# Mutations in a nanobody designed against a Chryseobacterium sorting domain protein

The starting design is a 117-residue nanobody that lies across strands and adjoining loops of its target, a secretion system C-terminal sorting domain-containing protein from Chryseobacterium. Binding has not been measured, and all structures and effects described here are computed predictions.

Target sequence: MAIDDLTWTCYSTLGVNESTKSVQLPIYPNPIKNSEYLYLNKKVNEILIYNSEGRLIKKSNLKSNSILINDLLKGMYFLKTENTTQKFIVN

Starting design: QVQLQESGGGLVQAGGSLRLSCAASGSSSSPFMMGWYRQAPGKQRELVAVITSGDPDYADSVKGRFTISRDNAKNTVYLQMDSLRPEDTAVYYCNALSMSGTFEEYWGQGTQVTVSS

Predicted complex (target, then binder):
């Protein structure tokens, strides 16, 4: 297993490699409060945030490693990038 | 365990169409979110389209040419690709997010799409 600050690569055991995942360090803080920045541990080209009902609530096309969380209802959200999707909580 | 199987890739002339399919198996419920990513040689992977319970979302580069849809009875997501261009040449990966039990993200093995000029 190769480890760095931003991305982990894991490999399957014997004989089957059904998928290869790029393991990302968790976004933080999680939980997060409104008026705080959510940090992604590396720059990404696009950030999409979905609420727990699957509706897109925020989109940013700025290359960034952070995004301001503001005016969101308390609850569970999903942050999707070109690399992966991660869950976070607004409380 | 959810398994994703892509199909429908191939070689097509510019201006042509292809329809990709991705069947999800190994789960008793439809994934919460499904989508398509693509990766051209030497480039970073990019999001192409996402479908949830709301309206679909598309990358700007494919908006108006590609249509994502799903058939929940078959646990299958489709990508209809029209007006194909050589720059659409890439390996296309199906992606799914399951919320049954634990939060888990799944990826397919990929299907090659090659658009010749």

Numbering runs sequentially along each chain and follows no antibody scheme. Residues belong to the binder unless marked as the target's.

All three binding loops (CDRs) take part. In CDR1, Phe32 rests against target Phe78 and the target loop from Ser52 to Gly54. In CDR2, Thr52 and Asp57 meet target Tyr50. In CDR3, Leu97, Met99 and Phe103 gather around target Phe78, while Glu105 hydrogen-bonds to target Thr84 and Thr85. Target Lys80 forms a salt bridge with Glu105 and hydrogen bonds with Asn95 and the framework residue Tyr37.

Trial 1. Gly54 to Leu and Leu97 to Asn give much higher predicted affinity than the starting design. Gly54 only grazes target Gly54, whereas leucine lies against both that residue and target Arg55. Asn97 gives up contact with target Phe78 to hydrogen-bond with target Lys80 and touch target Thr85. Added packing and another partner for the lysine could each help, although Ser53 loses a hydrogen bond to the target backbone. This variant becomes the current lead.

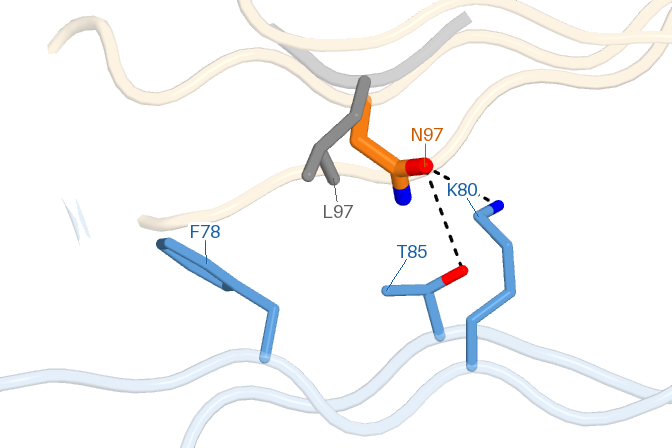
Leu97 to Asn, with the old side chain in gray, the new one in orange, and target Phe78, Lys80 and Thr85 in blue. Only one of the repeated predictions is pictured each time, with dashes for its possible hydrogen bonds; some don't hold up in repeat predictions, and the text doesn't count them.

Trial 2. With Leu54 to Val, Asn97 to Asp and Met99 to Asp, predicted binding is much weaker than for the current lead. Valine keeps leucine's partners. Asp97 forms a salt bridge with target Lys80, and Asp99 trades packing on target Phe78 for a salt bridge with target Lys87. These charge pairs may not repay the cost of stripping water from two carboxylates. The mutations are dropped.

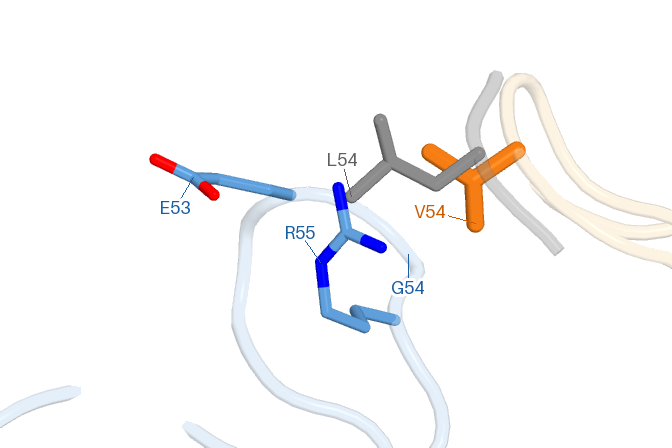
Leu54 to Val beside target Glu53, Gly54 and Arg55.

Trial 3. Phe32 to Tyr and Phe103 to Ser are expected to reduce affinity greatly. The pose shifts, and Tyr32 hydrogen-bonds to the backbone of target Asn51 and Gly54. Ser103 still touches target Lys87 but lacks the ring that covered target Phe78 and Thr85. Losing that nonpolar cover is a plausible cause, though the two mutations cannot be separated. Neither is kept.

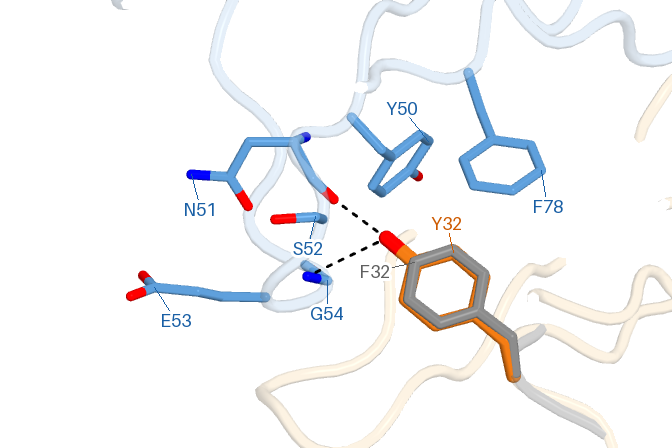
Phe32 to Tyr near target Asn51, Gly54 and Phe78, with the old binder laid onto the new pose.

Trial 4. Thr52 to His is paired with Glu105 to Tyr, and predicted affinity decreases sharply. The variant has no reliable placement, so its contacts are unknown. In the current lead, which is retained, Thr52 hydrogen-bonds to the backbone of target Gly54, and Glu105 to target Thr84 and Thr85. Bulky rings probably cannot reproduce these close polar fits.

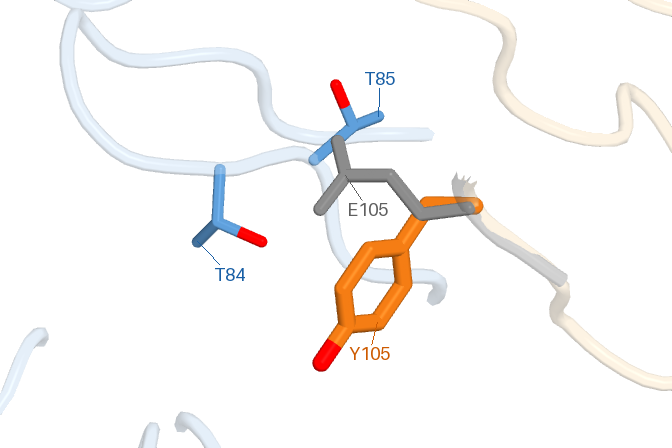
Glu105 to Tyr near target Thr84 and Thr85, with the variant laid onto the earlier pose.

Trial 5. Tyr58 to Trp and Asn95 to Tyr make predicted binding much weaker and are discarded. The binding pose is again uncertain. Tyr58 bonds to target Lys59 through its backbone, which tryptophan could in principle also do. Asn95 hydrogen-bonds to target Lys80, so crowding by a much larger side chain there is the likelier explanation.

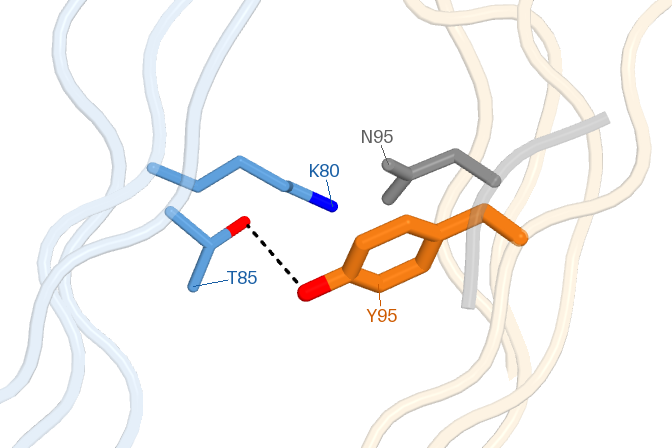
Asn95 to Tyr with target Lys80 and Thr85.

Trial 6. After Asn97 to Thr and Phe103 to Trp, predicted affinity is far lower. Thr97 touches target Phe78 but loses the hydrogen bond to target Lys80. Trp103 keeps phenylalanine's partners and also reaches target Gln86. The wider contact may fail to offset the lost bond, or the larger ring may itself fit poorly. The current lead stands.

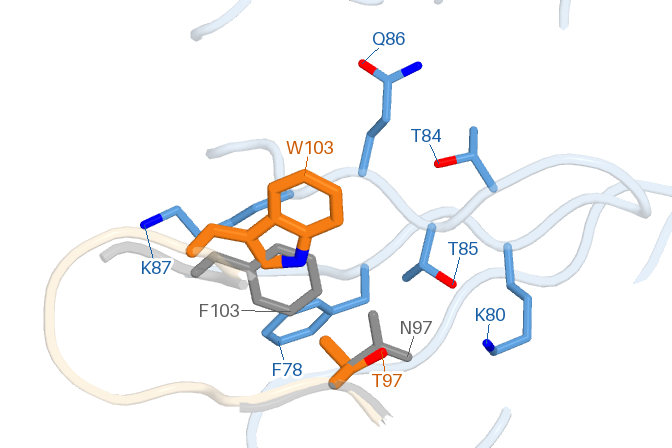
Phe103 to Trp and Asn97 to Thr among target Phe78, Lys80 and Thr84 to Lys87, with the old binder laid onto the new pose.

Trial 7. Asp57 to Glu and Tyr58 to Gln lower predicted affinity. The longer Glu57 preserves the salt bridge with target Lys59 and extends to target Leu48, while Gln58 keeps the backbone hydrogen bond. Elsewhere, Asp60 gains a salt bridge with target Lys59, but Leu47 leaves target Lys80 and Phe103 leaves target Lys87. These mixed changes do not clearly explain the result, and the pair is not adopted.

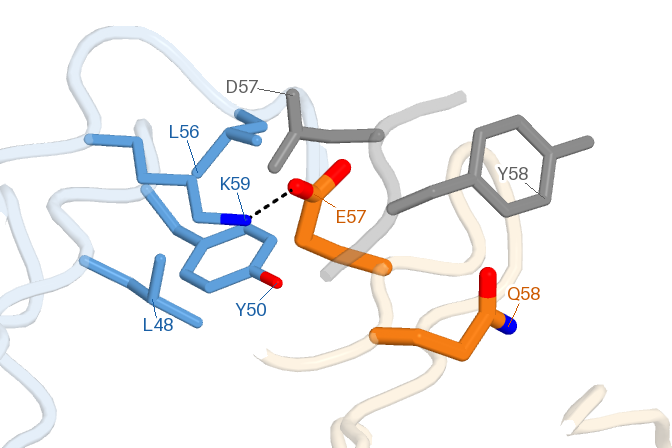
Asp57 to Glu and Tyr58 to Gln beside target Leu48, Tyr50, Leu56 and Lys59.

Trial 8. Val50 to Ser with Asn97 to Tyr is expected to reduce affinity substantially. No dependable pose emerges. In the current lead, Val50 sits against target Tyr50 and Lys80, and Asn97 hydrogen-bonds to the same lysine. Removing nonpolar surface and adding bulk around this one residue probably disrupts its surroundings. Both mutations are set aside.

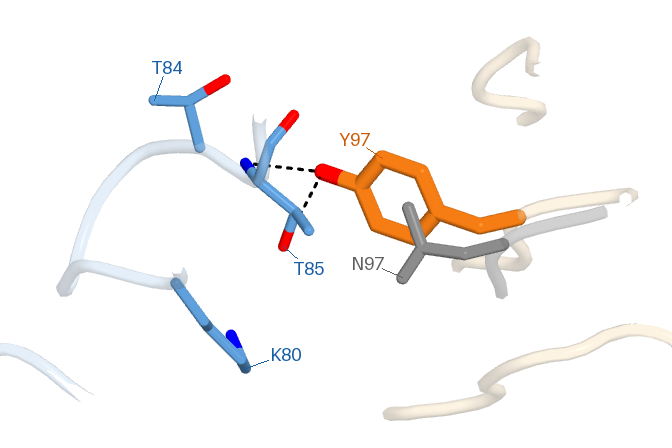
Asn97 to Tyr with target Lys80, Thr84 and Thr85.

Trial 9. Ser53 to Gly, Leu54 to Tyr and Phe103 to Tyr together give much lower predicted affinity. Position 53 loses only a marginal contact with target Glu53, to which Tyr54 now hydrogen-bonds. Tyr103 stays on target Phe78 and Lys87 but exchanges packing on target Thr85 for a bond to its backbone. Although Tyr58 loses its bond to target Lys59, the contacts do not account for so large a decrease. The current lead is unchanged.

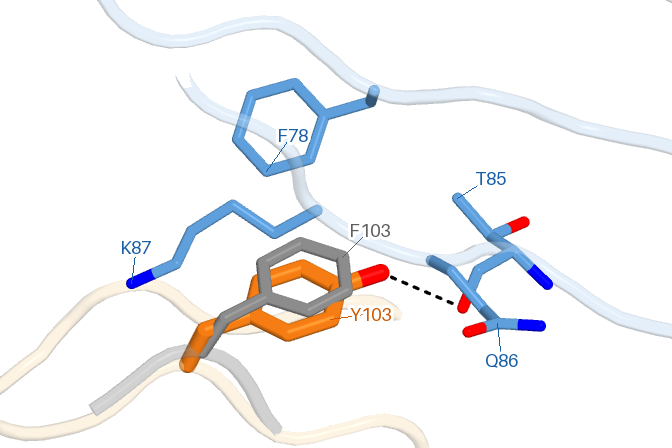
Phe103 to Tyr near target Phe78, Thr85 and Lys87, with the old binder laid onto the new pose.

Trial 10. With Ser28 to Thr, Pro56 to Ile and Asp57 to Thr, predicted affinity increases. Positions 28 and 56 make no persistent target contact before or after. Thr57 gives up target Leu56 and the salt bridge with target Lys59, instead touching target Leu48 and hydrogen-bonding to target Tyr50. Asp55 also settles against target Arg55 and Leu56, bonding to the latter's backbone. A better-seated CDR2 may underlie the gain, and all three mutations enter the current lead.

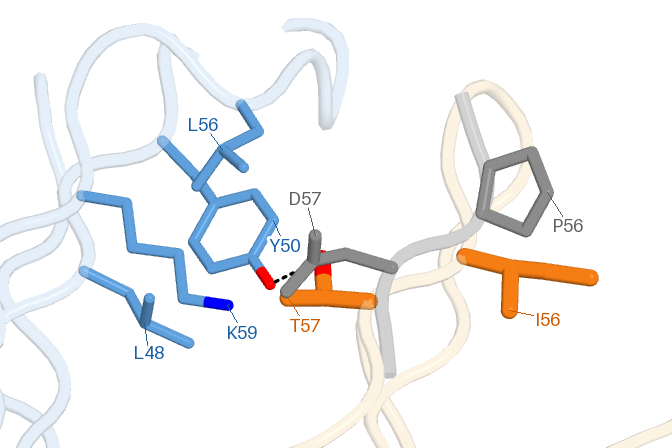
Asp57 to Thr and Pro56 to Ile with target Leu48, Tyr50, Leu56 and Lys59.

Trial 11. Pro31 to Ile and Ser100 to Gly are expected to enhance affinity. Neither position steadily touches the target in either design. Elsewhere, Tyr37 gains packing against target Lys80 and Val50 against target Tyr50, while Phe32 withdraws from target Ser52, Glu53 and Gly54. The effect appears indirect, perhaps because removing a proline and adding a glycine frees the loops to adjust. Both mutations are carried forward.

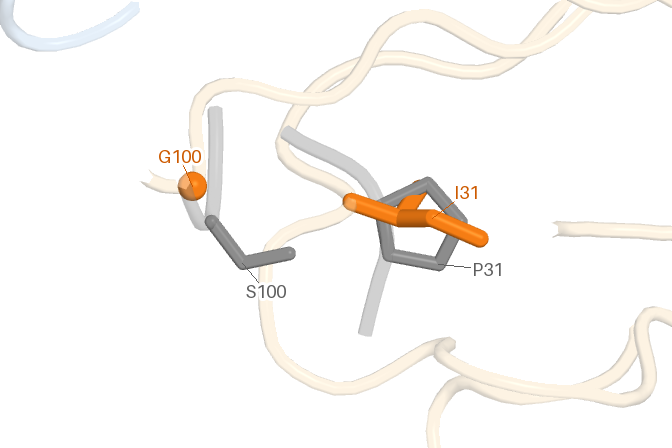
Pro31 to Ile and Ser100 to Gly, with the old binder laid onto the new pose and no target residue close enough to draw.

Trial 12. Ser53 to Ala and Leu54 to Arg leave predicted affinity about the same. Alanine loses only a glancing contact, and arginine lies along target Glu53, Gly54 and Arg55 as leucine does. Its hydrocarbon stem may stand in for leucine, even though its positive charge comes near target Arg55. The current lead is retained.

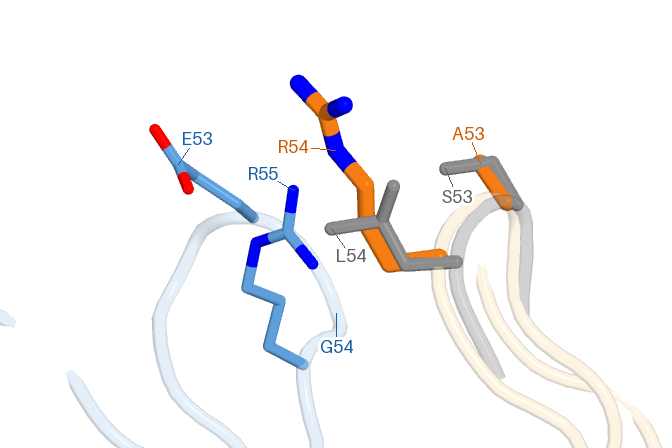
Leu54 to Arg and Ser53 to Ala beside target Glu53, Gly54 and Arg55.

Trial 13. Combining Thr52 to Trp, Leu54 to Gln and Asn95 to Gln makes predicted binding far weaker. Trp52 reaches target Phe78 but loses threonine's contact with target Tyr50 and its bond to the backbone of target Gly54. Gln54 comes away from the target, and Asp55 loses its hydrogen bond, whereas Gln95 still bonds to target Lys80. This suggests that the large ring displaces CDR2. None of the mutations is kept.

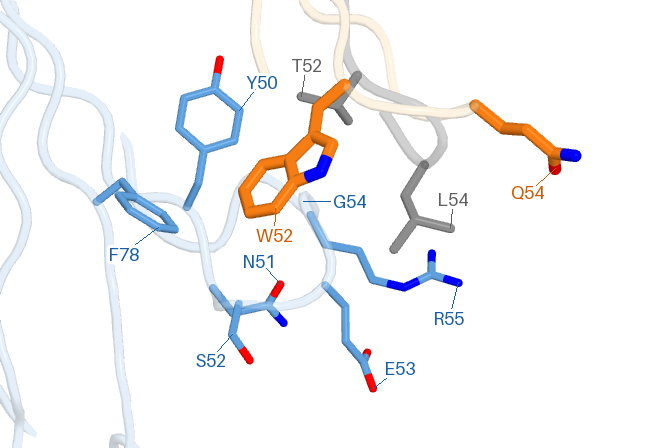
Thr52 to Trp and Leu54 to Gln with target Tyr50 to Arg55 and Phe78.

Trial 14. Phe32 to Trp, Thr57 to Leu and Tyr106 to Ser cause a large decrease in predicted affinity. Trp32 extends from target Phe78 onto target Tyr50 and Gly54. Leu57 retains target Leu48 and Lys59 but cannot hydrogen-bond to target Tyr50, which also loses contact with Val50. Position 106 stays off the interface. Disturbance around target Tyr50 is a possible cause, and the variant is dropped.

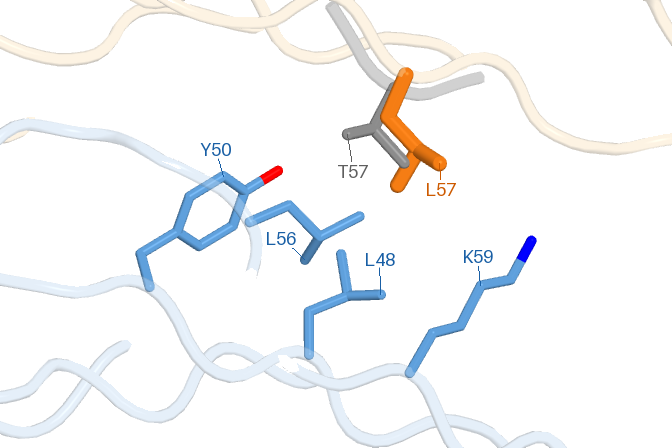
Thr57 to Leu among target Leu48, Tyr50, Leu56 and Lys59.

Trial 15. With Thr57 to Asn and Phe103 to Leu, predicted binding is essentially unchanged. Asn57 hydrogen-bonds to target Lys59 in place of target Tyr50. Leu103 covers target Phe78, Thr85, Gln86 and Lys87 just as phenylalanine does, suggesting that nonpolar bulk matters more here than aromaticity. The variant does not replace the current lead.

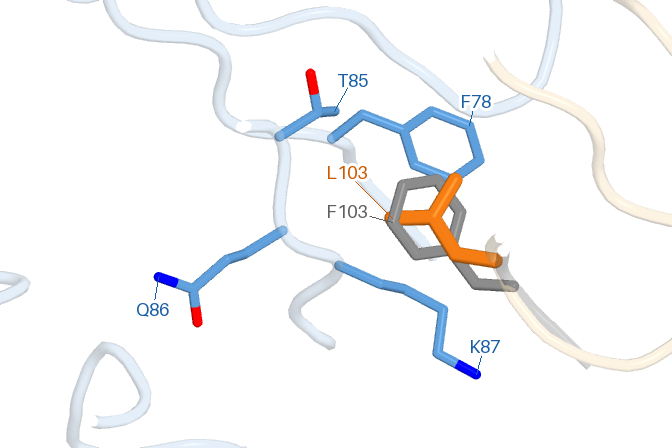
Phe103 to Leu with target Phe78, Thr85, Gln86 and Lys87.

Trial 16. Leu54 to Phe and Glu105 to His yield much lower predicted affinity. The binder adopts a different pose, with Phe54 against target Gln24, Leu25, Pro26 and Gln86, and His105 against target Glu53. Losing glutamate's hydrogen bonds to target Thr84 and Thr85 may release the original orientation. Neither mutation is adopted.

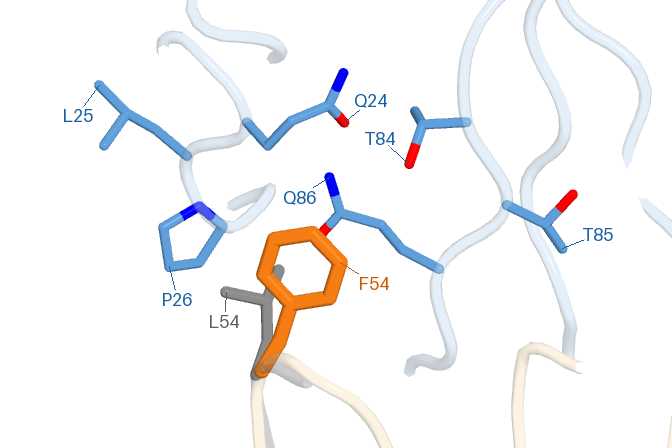
Leu54 to Phe near target Gln24, Leu25, Pro26 and Gln86, with the old binder laid onto the new pose.

Trial 17. When Leu54 to Asn accompanies Asn95 to Tyr, predicted affinity decreases steeply. The complex cannot be modelled with confidence. Asparagine offers less nonpolar surface to the target loop around Gly54, and tyrosine replaces a compact partner of target Lys80. The resemblance to trial 5 points toward Tyr95 without isolating it. The current lead stays.

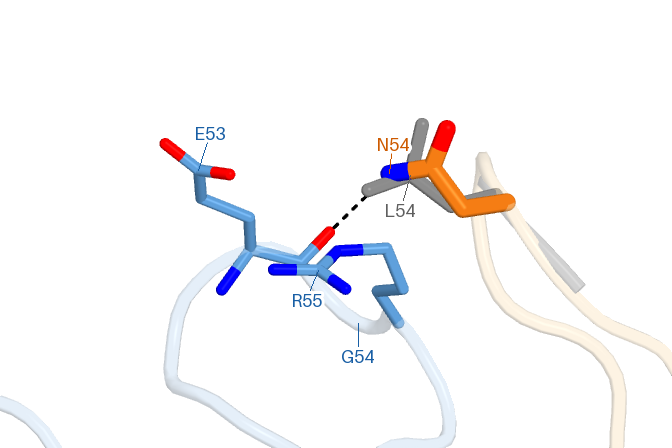
Leu54 to Asn beside target Glu53, Gly54 and Arg55.

Trial 18. Thr52 to Pro and Glu105 to Ser give much weaker predicted binding. The pose is too uncertain to assign new contacts. Proline cannot donate a hydrogen bond to the backbone of target Gly54, and serine is probably too short to span target Thr84 and Thr85. Both mutations are discarded.

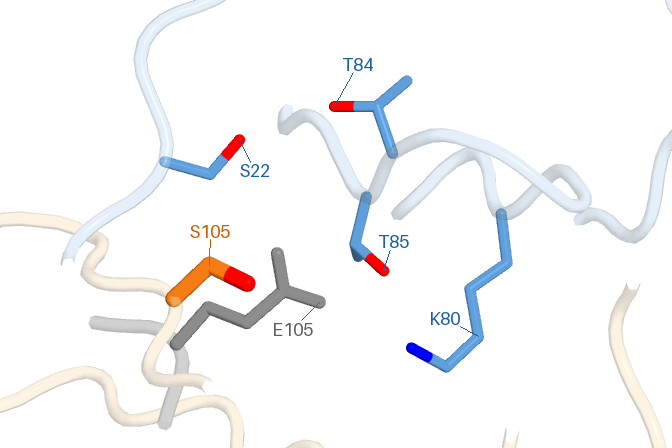
Glu105 to Ser with target Ser22, Lys80, Thr84 and Thr85.

The best design is the one from trial 11, which carries Ser28 to Thr, Pro31 to Ile, Gly54 to Leu, Pro56 to Ile, Asp57 to Thr, Leu97 to Asn and Ser100 to Gly. Its predicted affinity is much higher than that of the starting design, and its interface is modelled with confidence.

Final design: QVQLQESGGGLVQAGGSLRLSCAASGSTSSIFMMGWYRQAPGKQRELVAVITSLDITYADSVKGRFTISRDNAKNTVYLQMDSLRPEDTAVYYCNANSMGGTFEEYWGQGTQVTVSS

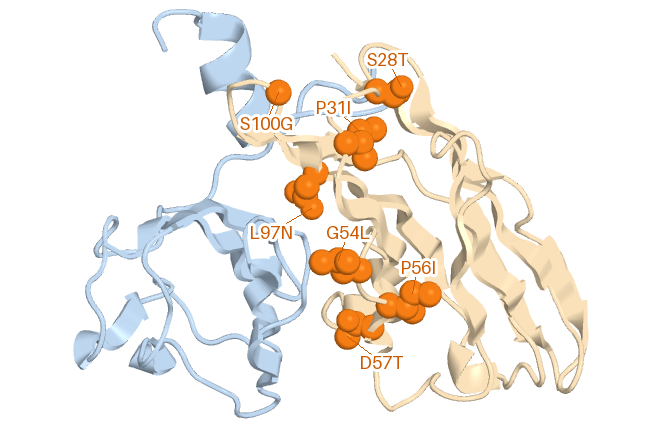
The final complex, with the target in pale blue, the binder in pale orange and side chains that differ from the start as orange spheres.

Every trial combines mutations, so preferences at single positions remain inferences. The predictions favor a binder that surrounds target Lys80 with neutral hydrogen-bonding groups from Tyr37, Asn95 and Asn97, backed by nonpolar Met33 and Val50. They also favor glutamate at 105 for target Thr84 and Thr85, and a compact threonine at 52 for target Tyr50 and the backbone of target Gly54.

Target Phe78 is best served by phenylalanine at 32 and phenylalanine or leucine at 103. Position 54 suits leucine, with arginine tolerated, against target Glu53 to Arg55. Position 57 suits a small, neutral polar residue, threonine or asparagine, near target Leu48 and Lys59. Loop positions without target contacts, such as 31 and 100, can also raise predicted affinity.

The predictions disfavor rings at 52, 95 and 97, replacement of Glu105, tyrosine or tryptophan at 32 and 103, and serine at 50 or 103. Added salt bridges to the target's lysines bring no predicted gain in these variants, and side chains that fit the site closely appear to matter more than matching its charge.